Target, the ATP synthase epsilon chain from Alphaproteobacteria (possibly one domain of it): MSDLIKINIVTPLELLKSKETKMSVLPGSEGDLGVMSRHTPLMTLLNRGVIKLFDENNSLSDKIAVDGGVADISEEGITVLSERAEIIGSNSSNKQILEEKINDLNLKLKKPEIAEDKTLKDELEFLNFVLEKSN

Starting binder, a 112-residue nanobody: EVQLVESGGGLVQAGGSLRLSCVASGITLSNRALAWYRQPPGNERDWVATILEKISLYADSVKGRFTVSRDNAKNTLYLQMNSLEPEDTATYYCWDPQDKIWGQGTLVTVSS

Predicted starting complex, target first:
Amino acid sequence: MSDLIKINIVTPLELLKSKETKMSVLPGSEGDLGVMSRHTPLMTLLNRGVIKLFDENNSLSDKIAVDGGVADISEEGITVLSERAEIIGSNSSNKQILEEKINDLNLKLKKPEIAEDKTLKDELEFLNFVLEKSN
Amino acid sequence: EVQLVESGGGLVQAGGSLRLSCVASGITLSNRALAWYRQPPGNERDWVATILEKISLYADSVKGRFTVSRDNAKNTLYLQMNSLEPEDTATYYCWDPQDKIWGQGTLVTVSS
Repeated sequence: MSDLIKINIVTPLELLKSKETKMSVLPGSEGDLGVMSRHTPLMTLLNRGVIKLFDENNSLSDKIAVDGGVADISEEGITVLSERAEIIGSNSSNKQILEEKINDLNLKLKKPEIAEDKTLKDELEFLNFVLEKSN
Repeated sequence: EVQLVESGGGLVQAGGSLRLSCVASGITLSNRALAWYRQPPGNERDWVATILEKISLYADSVKGRFTVSRDNAKNTLYLQMNSLEPEDTATYYCWDPQDKIWGQGTLVTVSS
């Protein structure tokens, strides 16, 4: 109870995840960073990677993929800003939704006028990363 | 209660500049990501920029022309808009995704 720290994971569109955690492991640019309550204030860049959240029983409760970004760690909590982020689901329905998104993007990129769209290619690359981490 | 109030909109000629302000109350800006959106007449709201502390993200359409910044002492978020084009005509909104609060908006009209 008293040893929890709040993490908010934000994209330009939305607050993707908000949770009280015992520990958050962030894919920092200089290596994985474990953050618990009372962590020294820090701002760090993030690599493409997976944020892992651990509940008060020290069990892995959530995985969130990010495509780079920044984390601001303070006494108030952790705020992550990333241009692309996806919750990694452990169940088959979440994986199926992800596969459908990937298929839709692949179909769009088959069209010659769209095939070199960098934004869609970057999104597809990220979603494939998410799918890989779902296994 | 969290409130966001935008100001600074107006009529400006193409090529001109304008600075928008968003005053926040009920929150502090520290450790909080805040955004600017815009809604062109008859269209959906489009993301413009987001800032967390000293790090900013921009939509491609505004990169190099717009700068988001903040002043923690005044609890205010700014959007400096340079080299304005008629396509930048829109109502500009401040957005707090964590509390899901929109401001009331400020209208920017860019004449050719």

The epsilon chain belongs to the rotary machine that makes ATP. Its residues, like the binder's, were numbered sequentially along the chain shown, so the nanobody positions do not follow an antibody numbering scheme. All structures here were modelled, and every verdict on whether a mutation helped, hurt or left binding unchanged was also computed; nothing was measured.

The site combined greasy and acidic surface. Val10, Val70 and Leu81 of the target lay on strands, with Pro12 and Leu13 in a nearby loop. Among them sat the acids Glu14 and Asp72 on strands and Glu83 in a loop, along with the polar residues Asn8, Thr79 and Ser82.

In the starting model, the binder's first loop (CDR1) placed Ala33 on the target's Val10, while Ser30 and Asn31 hydrogen-bonded around Glu76, Asp72 and Thr79. The second loop (CDR2) supplied most of the nonpolar contact: Thr50, Leu52 and Leu57 all rested on Leu81, and Ile55 on Val70. Glu53 of the binder lay close to the target's Asp72, two negative charges side by side. In the third loop (CDR3), Pro97 touched Val10 and Glu14, and Gln98 touched Val10. Two framework residues, Tyr37 and Trp47, met Pro12. This design was the first template.

## Asn31 to Met with Leu52 to Tyr

This mutant paired a CDR1 mutation, Asn31 to Met, with a CDR2 mutation, Leu52 to Tyr. Predicted binding was essentially unchanged, so the template stayed as it was.

Asn31 had hydrogen-bonded to the target's Asp72 and Thr79; Met31 only grazed Asp72, Ser74 and Glu76. Tyr52 kept its packing against Asp72 and Thr79 and added hydrogen bonds to both, but gave up Leu81. The binder's Ser30 also lost its hydrogen bond to Glu76. The polar contacts gained at position 52 may have roughly paid for those lost in CDR1, though the pair cannot show what either mutation did alone.

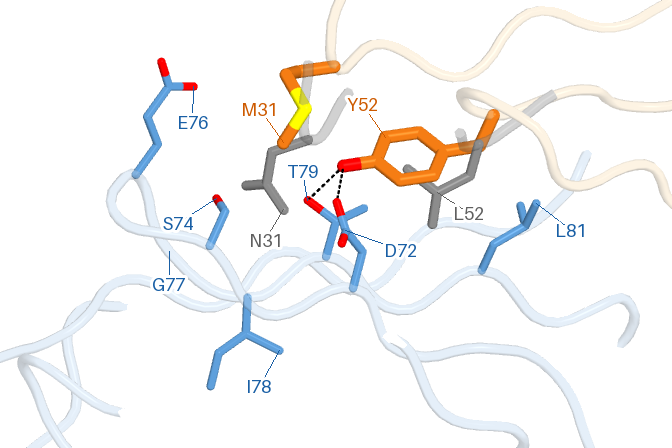
Asn31 to Met and Leu52 to Tyr, with the old side chains in gray, the new ones in orange and target residues including Asp72, Glu76, Thr79 and Leu81 in blue. Here and below, any dashes link polar atoms that lie close in one sampled model; a bond that most other predictions lack is treated as absent in the text.

## Leu52 to Phe

Here Leu52, in the middle of CDR2, was mutated to Phe and nothing else changed. The mutant outperformed the template in silico and became the new template.

Leu52 had packed on the target's Asp72, Thr79 and Leu81. Phe52 kept Thr79 and Leu81, and the whole binder shifted slightly in its modelled position. After the shift, Ile55 of the binder also reached Asp72 and Leu81, and Leu57 reached Ser82. The cost was polar: Ser30 lost its bond to Glu76, and Asn31 lost its bonds to Asp72. A likely reason for the gain is that the broad aromatic ring suits this largely nonpolar patch, and the improved packing outweighed the lost hydrogen bonds.

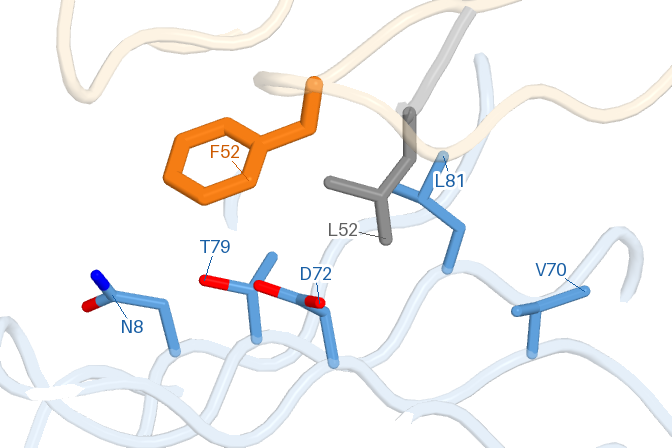
Leu52 to Phe, drawn with the target's Asn8, Val70, Asp72, Thr79 and Leu81.

## Thr50 to Gly with Ile55 to Glu

Both mutations fell in CDR2: Thr50 to Gly and Ile55 to Glu. Together they were predicted to weaken binding severely, and the template was kept.

In the template, Thr50 packed on the target's Leu81, and Ile55 lay among Met43, Val70, Asp72, Thr79 and Leu81. For the mutant, the model could not settle on a reliable placement, so there are no new contacts to compare. Glu55 would put a negative charge among nonpolar side chains and near the acidic Asp72, which may explain much of the damage. The loss of the Thr50 side chain could have added to it, and the two effects were not separated.

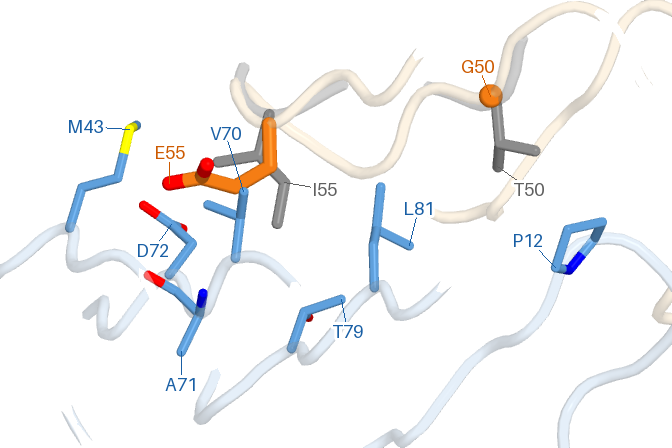
Thr50 to Gly and Ile55 to Glu laid onto the earlier design's pose, near the target's Pro12, Val70, Asp72 and Leu81.

## Leu57 to Gln with Pro97 to Tyr

This mutant changed the far end of CDR2, Leu57 to Gln, and CDR3, Pro97 to Tyr. It was less likely to bind than the template, by the model, and was not carried forward.

Taken alone, the new contacts looked generous. Gln57 still packed on the target's Leu81 and Ser82, added Glu83, and its side chain hydrogen-bonded to the backbone of Ser82. Tyr97 spread over Val10, Pro12, Leu13 and Glu14, where Pro97 had touched only Glu14, and bonded to the backbone of Thr11 and Pro12. Elsewhere, though, the binder's Tyr37 lost its packing on Pro12 and Leu13, and Phe52 came away from Leu81. Those losses may have outweighed the gains, a reminder that more contacts at the mutated residues need not mean a stronger predicted interface.

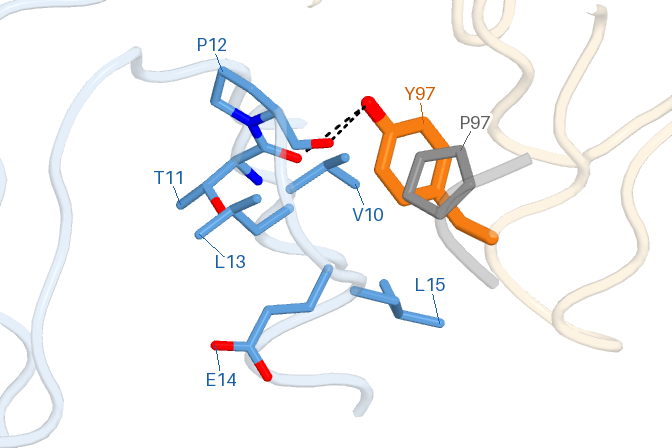
Pro97 to Tyr, drawn with target residues from Val10 to Leu15.

## Leu57 to Phe

Leu57 was now mutated by itself, to Phe. The modelled interaction became far weaker, and the template was unchanged.

Leu57 had packed on the target's Leu81 and Ser82. With Phe57 the model gave no trustworthy pose, so its contacts cannot be read. Since Phe is also nonpolar, lost greasiness is an unlikely cause; the larger ring may simply have been too big for the space that Leu filled.

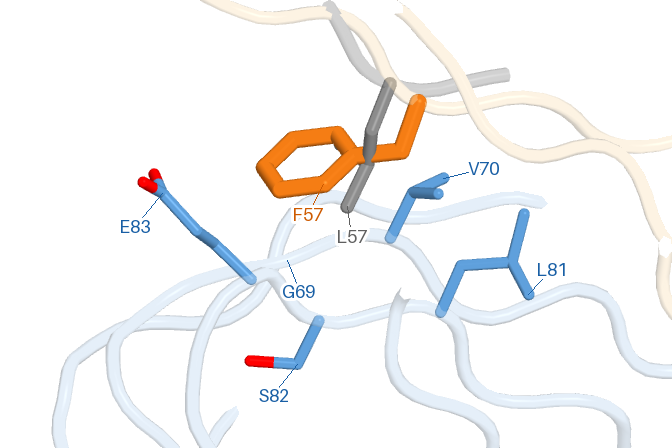
Leu57 to Phe, drawn with the target's Gly69, Val70, Leu81, Ser82 and Glu83.

## Ala33 to Tyr with Ile55 to Phe

Two aromatic side chains came in together: Ala33 to Tyr in CDR1 and Ile55 to Phe in CDR2. The combination was expected to hurt binding badly, and the template stayed in place.

Ala33 had sat against the target's Val10, and Ile55 had touched Met43, Val70, Asp72, Thr79 and Leu81. Once more, no dependable arrangement emerged for the mutant. Both replacements are much bulkier than the originals, so crowding at one or both positions is a reasonable inference, but the pair does not say which.

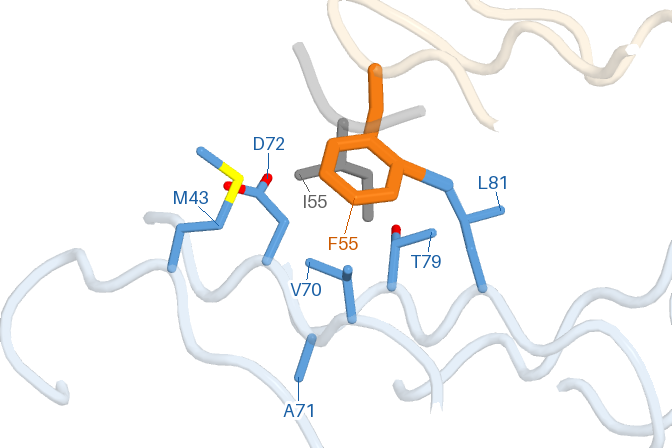
Ile55 to Phe, drawn with the target's Met43, Val70, Asp72, Thr79 and Leu81.

## Ser56 to Thr

The single mutation was Ser56 to Thr, in CDR2 between Ile55 and Leu57. It underperformed the template in silico and was set aside.

Ser56 had only brushed the target's Val70 and Leu81, and Thr56 kept no lasting contact with the target. Losing so light a touch does not fully explain a clear drop in predicted binding, and the contacts offer no better reason.

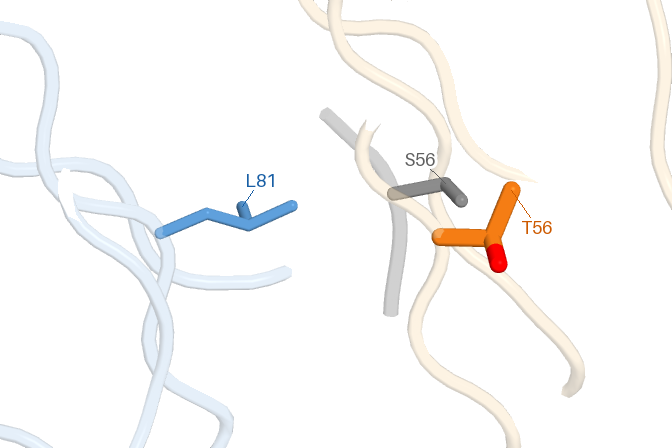
Ser56 to Thr, drawn with the target's Leu81.

## Lys54 to Arg with Pro97 to Ala

This mutant joined a CDR2 mutation, Lys54 to Arg, to a CDR3 mutation, Pro97 to Ala. It was predicted to strengthen binding, and both mutations entered the template.

Lys54 had only skimmed the target's Met43 and Asp72. Arg54 packed on Asp72 and formed a salt bridge with it. Ala97 stayed on Glu14, as Pro97 had. The new pairing of opposite charges is the most visible candidate for the improvement, but the mutations arrived together, so a contribution from Ala97 cannot be excluded.

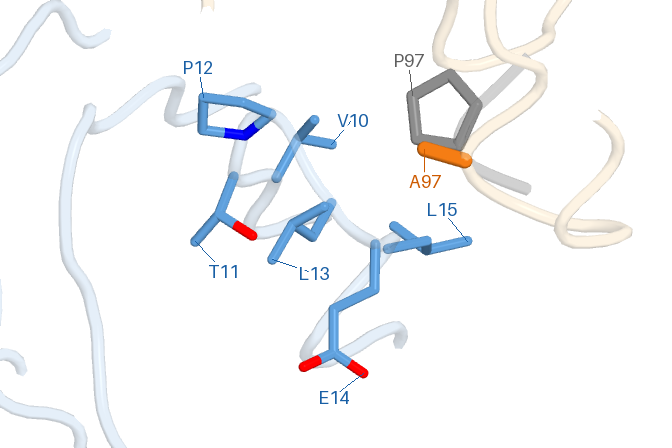
Pro97 to Ala, drawn with target residues from Val10 to Leu15.

## Ala33 to Leu with Phe52 to Met

In this mutant Ala33 became Leu and Phe52 became Met. Binding was predicted to be about as strong as before, and the template was retained.

Leu33 kept the target's Val10 and added Glu14. Met52 held Val10 and Thr79 but dropped Asn8 and Leu81, which Phe52 had covered. Around them, Arg54 lost its packing on Asp72, Ala97 left Glu14 and Gln98 left Leu15, while the binder's Asp60 gained a salt bridge with Lys118 and Glu53 came close to Asp72, like charge to like. Gains and losses may have cancelled, with the larger nonpolar Leu33 perhaps making up for some of what Met52 gave away.

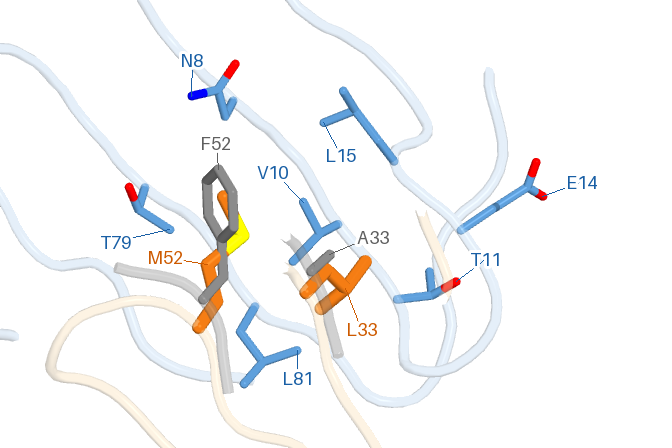
Ala33 to Leu and Phe52 to Met, drawn with target residues including Asn8, Val10, Glu14, Thr79 and Leu81.

## Leu57 to Glu

Position 57 was mutated alone once more, this time from Leu to Glu. The model expected weaker binding, and the template was not replaced.

Leu57 had packed on the target's Leu81, Ser82 and Glu83; Glu57 kept only Leu81. A negatively charged side chain is poorly matched to a nonpolar Leu with an acid, Glu83, nearby, which plausibly accounts for the decline.

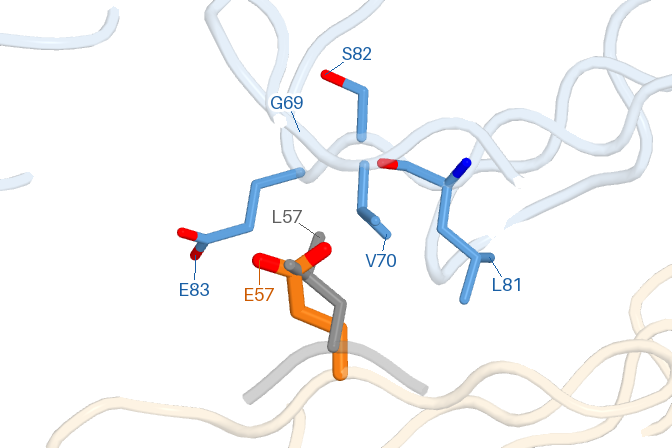
Leu57 to Glu, drawn with the target's Gly69, Val70, Leu81, Ser82 and Glu83.

## Ala33 to Val with Ser56 to Ala

The mutations were Ala33 to Val in CDR1 and Ser56 to Ala in CDR2. The mutant came out as the weaker predicted binder, so the template went on unaltered.

At the mutated positions themselves, little changed: Val33 still packed on the target's Val10, and Ala56 still brushed Leu81. The differences lay with their neighbors, as Tyr37 of the binder lost its packing on Pro12 and Gln98 lost Leu15. Those losses may explain the result, but they cannot be assigned to one mutation.

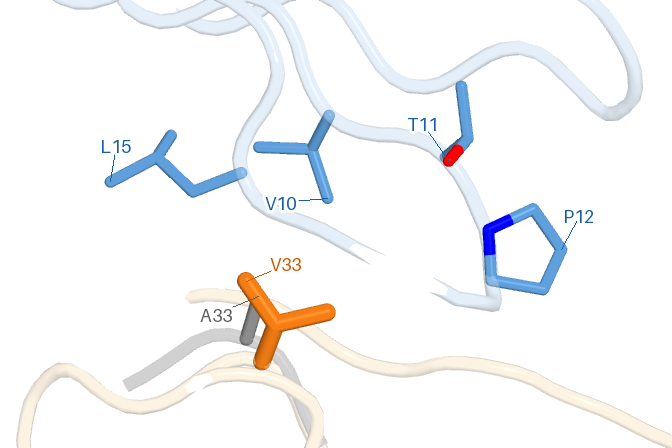
Ala33 to Val, drawn with the target's Val10, Thr11, Pro12 and Leu15.

## Phe52 to Met

Phe52 to Met was now made without any companion mutation. Predicted binding fell sharply, and Phe52 stayed in the template.

Phe52 had covered the target's Asn8, Val10, Thr79 and Leu81. Met52 packed instead on Met43, Val70 and Asp72, and Arg54 lost its packing on Asp72. Met is nonpolar too, so the loss of the aromatic ring is a likely part of the cause. The same mutation had been neutral alongside Leu33, which suggests that, in the model, Leu33 compensated for it.

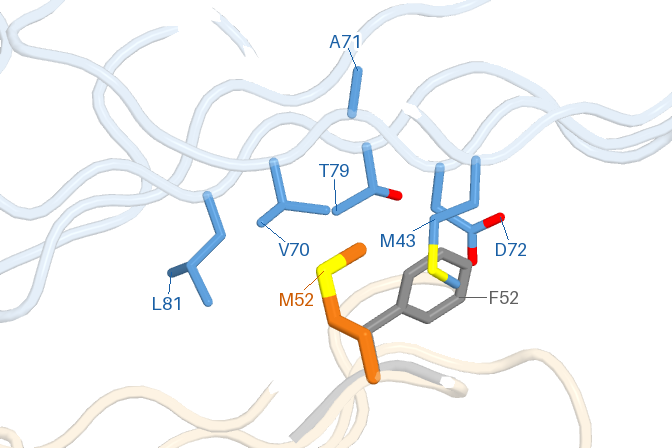
Phe52 to Met, with the old binder laid onto the new pose, near the target's Met43, Val70, Asp72, Thr79 and Leu81.

## Phe52 to Ser with Arg54 to Lys

This mutant altered two CDR2 residues, Phe52 to Ser and Arg54 to Lys. It was far less likely to bind than the template, by the model, and neither mutation was kept.

The template's Phe52 packed across Asn8, Val10, Thr79 and Leu81 of the target, and its Arg54 held the salt bridge to Asp72. The mutant had no pose firm enough to interpret. Ser is small and polar and could not replace the packing of an aromatic ring, which probably mattered. Lys54 kept the positive charge, but its share in the loss is unknown.

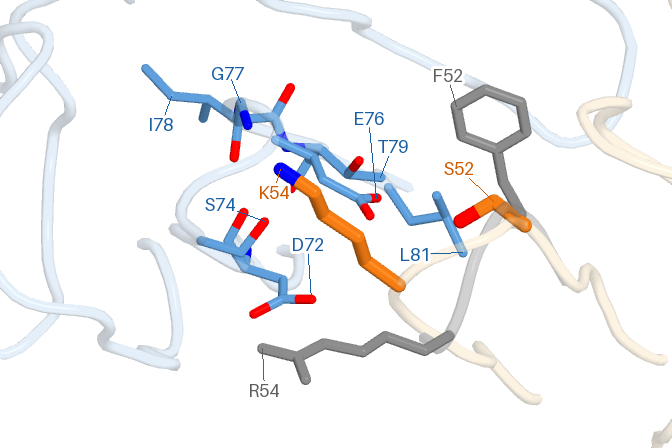
Phe52 to Ser and Arg54 to Lys laid onto the earlier design's pose, near the target's Asp72, Glu76, Thr79 and Leu81.

## Thr50 to Phe with Ala97 to His

Here Thr50 in CDR2 became Phe and Ala97 in CDR3 became His. The pair was predicted to weaken binding, and the template was left as it stood.

Both new side chains found plenty to touch. Phe50 packed on the target's Val10, Thr11, Pro12 and Leu81, where Thr50 had reached only Leu81. His97 packed on Pro12, Leu13 and Glu14 and hydrogen-bonded to the backbone of Thr11 and Pro12. In exchange, the binder's Tyr37 lost Leu13, Ile55 lost Val70, and Trp95 lost its hydrogen bond to the backbone of Pro12. The added bulk may have disturbed these established contacts, at a cost greater than the gain.

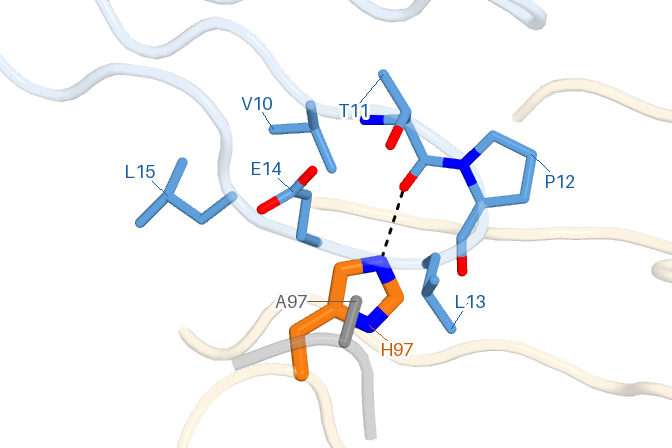
Ala97 to His, drawn with target residues from Val10 to Leu15.

## Phe52 to Tyr with Glu53 to Asp

Neighboring CDR2 residues were mutated together, Phe52 to Tyr and Glu53 to Asp. No real difference in binding was predicted, and the template did not change.

Tyr52 kept Asn8, Val10 and Thr79 of the target and added a hydrogen bond to Asn8, but lost Leu81. Asp53 came near Asp72 and Glu76, whereas Glu53 had only grazed Thr79. The new hydrogen bond may have been offset by the crowding of negative charges, though the separate effects remain unknown.

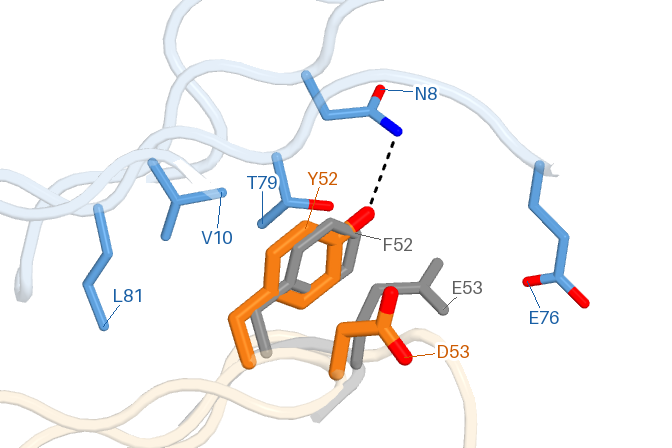
Phe52 to Tyr and Glu53 to Asp, drawn with the target's Asn8, Val10, Glu76, Thr79 and Leu81.

## Ala35 to Arg

The only mutation was Ala35 to Arg, at the end of CDR1. The modelled interaction became much weaker, and Ala35 was retained.

Ala35 had lightly touched the target's Pro12. With Arg35, the model no longer produced a believable complex. A long, charged side chain in place of a tiny nonpolar one was probably too large or too polar for this spot.

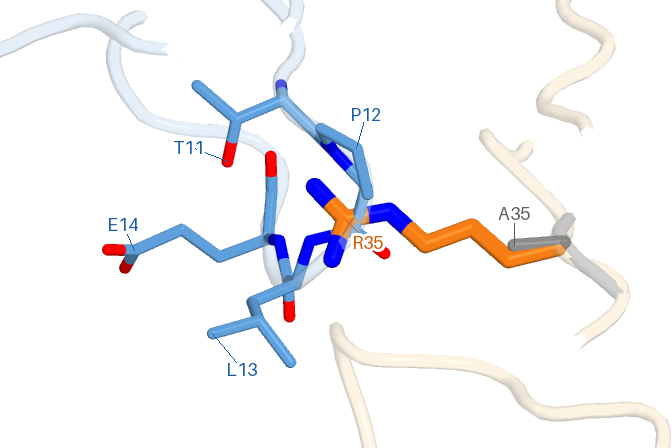
Ala35 to Arg laid onto the earlier design's pose, near the target's Thr11, Pro12, Leu13 and Glu14.

## Glu53 to Lys with Ile55 to Ala

This CDR2 mutant combined Glu53 to Lys with Ile55 to Ala. It was predicted to bind more strongly than the template and took its place.

Lys53 barely met the target's Asn8 and Thr79, much as Glu53 had barely met Thr79. Ala55 kept only Leu81, giving up Met43, Val70, Asp72 and Thr79. Counted as contacts, this looks like a loss. One plausible reason for the gain is charge: a positive residue replaced a negative one in a region where the target carries Asp72 and Glu76, although Lys53 formed no salt bridge in the model. What Ala55 contributed was not isolated.

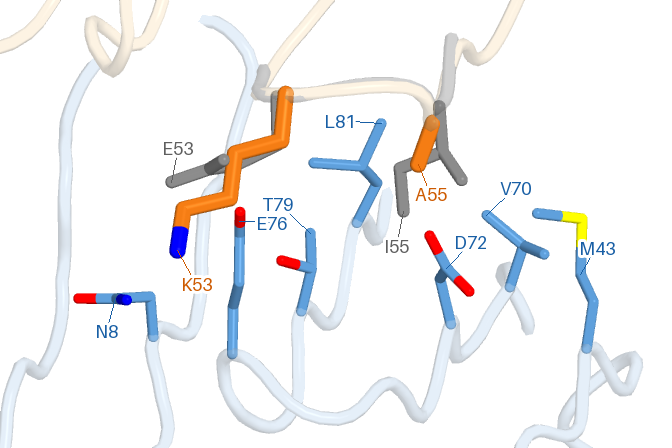
Glu53 to Lys and Ile55 to Ala, drawn with target residues including Asn8, Val70, Asp72, Glu76, Thr79 and Leu81.

## Thr28 to Ile with Arg32 to His

Two CDR1 residues were mutated, Thr28 to Ile and Arg32 to His. The mutant was predicted to bind about as well as the template, which therefore stood.

None of the four side chains, old or new, had a steady contact with the target. That fits the flat result, though effects within the loop itself cannot be ruled out.

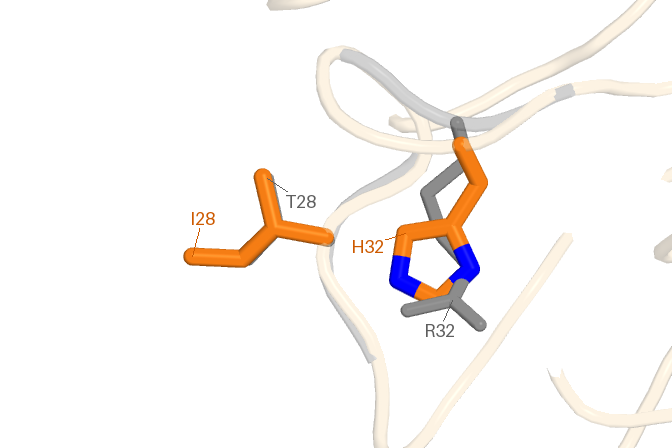
Thr28 to Ile and Arg32 to His, with no target residue close enough to be drawn.

## What this target wants from a binder

The best design overall was the mutant that added Lys53 and Ala55. It differed from the starting nanobody by Leu52 to Phe, Glu53 to Lys, Lys54 to Arg, Ile55 to Ala and Pro97 to Ala, and was predicted to bind far more strongly.

Best design: EVQLVESGGGLVQAGGSLRLSCVASGITLSNRALAWYRQPPGNERDWVATIFKRASLYADSVKGRFTVSRDNAKNTLYLQMNSLEPEDTATYYCWDAQDKIWGQGTLVTVSS

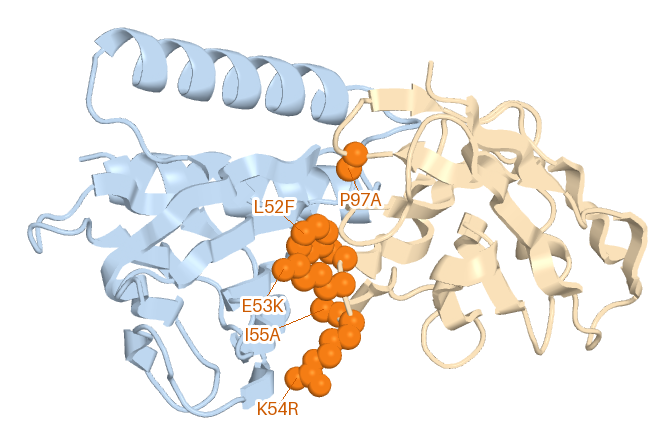
The whole final complex, with the target in pale blue, the binder in pale orange and the side chains that differ from the start as orange spheres.

The predictions favored a CDR2 that combines nonpolar packing with positive charge. Position 52 carried much of the interface and favored an aromatic side chain: Phe packed on the target's Asn8, Val10 and Thr79. Tyr was neutral in two pairs, Met alone was much worse, and Ser failed in a pair. Position 54 favored Arg, which met Asp72 with a salt bridge. Position 53 appeared to prefer positive charge over negative, but Lys53 was tested only alongside Ala55.

Position 57 favored Leu, against Leu81 and Ser82. Phe and Glu were each worse there alone, and Gln was worse in a pair. At position 55 a small nonpolar residue belonged to the best design, while Glu and Phe each appeared in failed pairs. Ser56 was best left alone, since even Thr was predicted to cost binding.

Small residues also looked right where the binder sits close to the target's Val10, Pro12 and Glu14. Ala35 did not tolerate Arg. Ala33 gained nothing overall from larger side chains, although Leu33 seemed able to offset Met52. Thr50 and Ala97 both belonged to the best design, and bulkier replacements there came only in weaker pairs. Tyr37 and Trp95, which reached Pro12 and Leu13, were never mutated, but several weaker mutants had lost some of their contacts, so they seem worth protecting.

The predictions therefore advise against adding negative charge near Asp72 and Glu83, against bulk where a small side chain already fits, and against judging a mutation by its own new contacts without checking what its neighbors lost.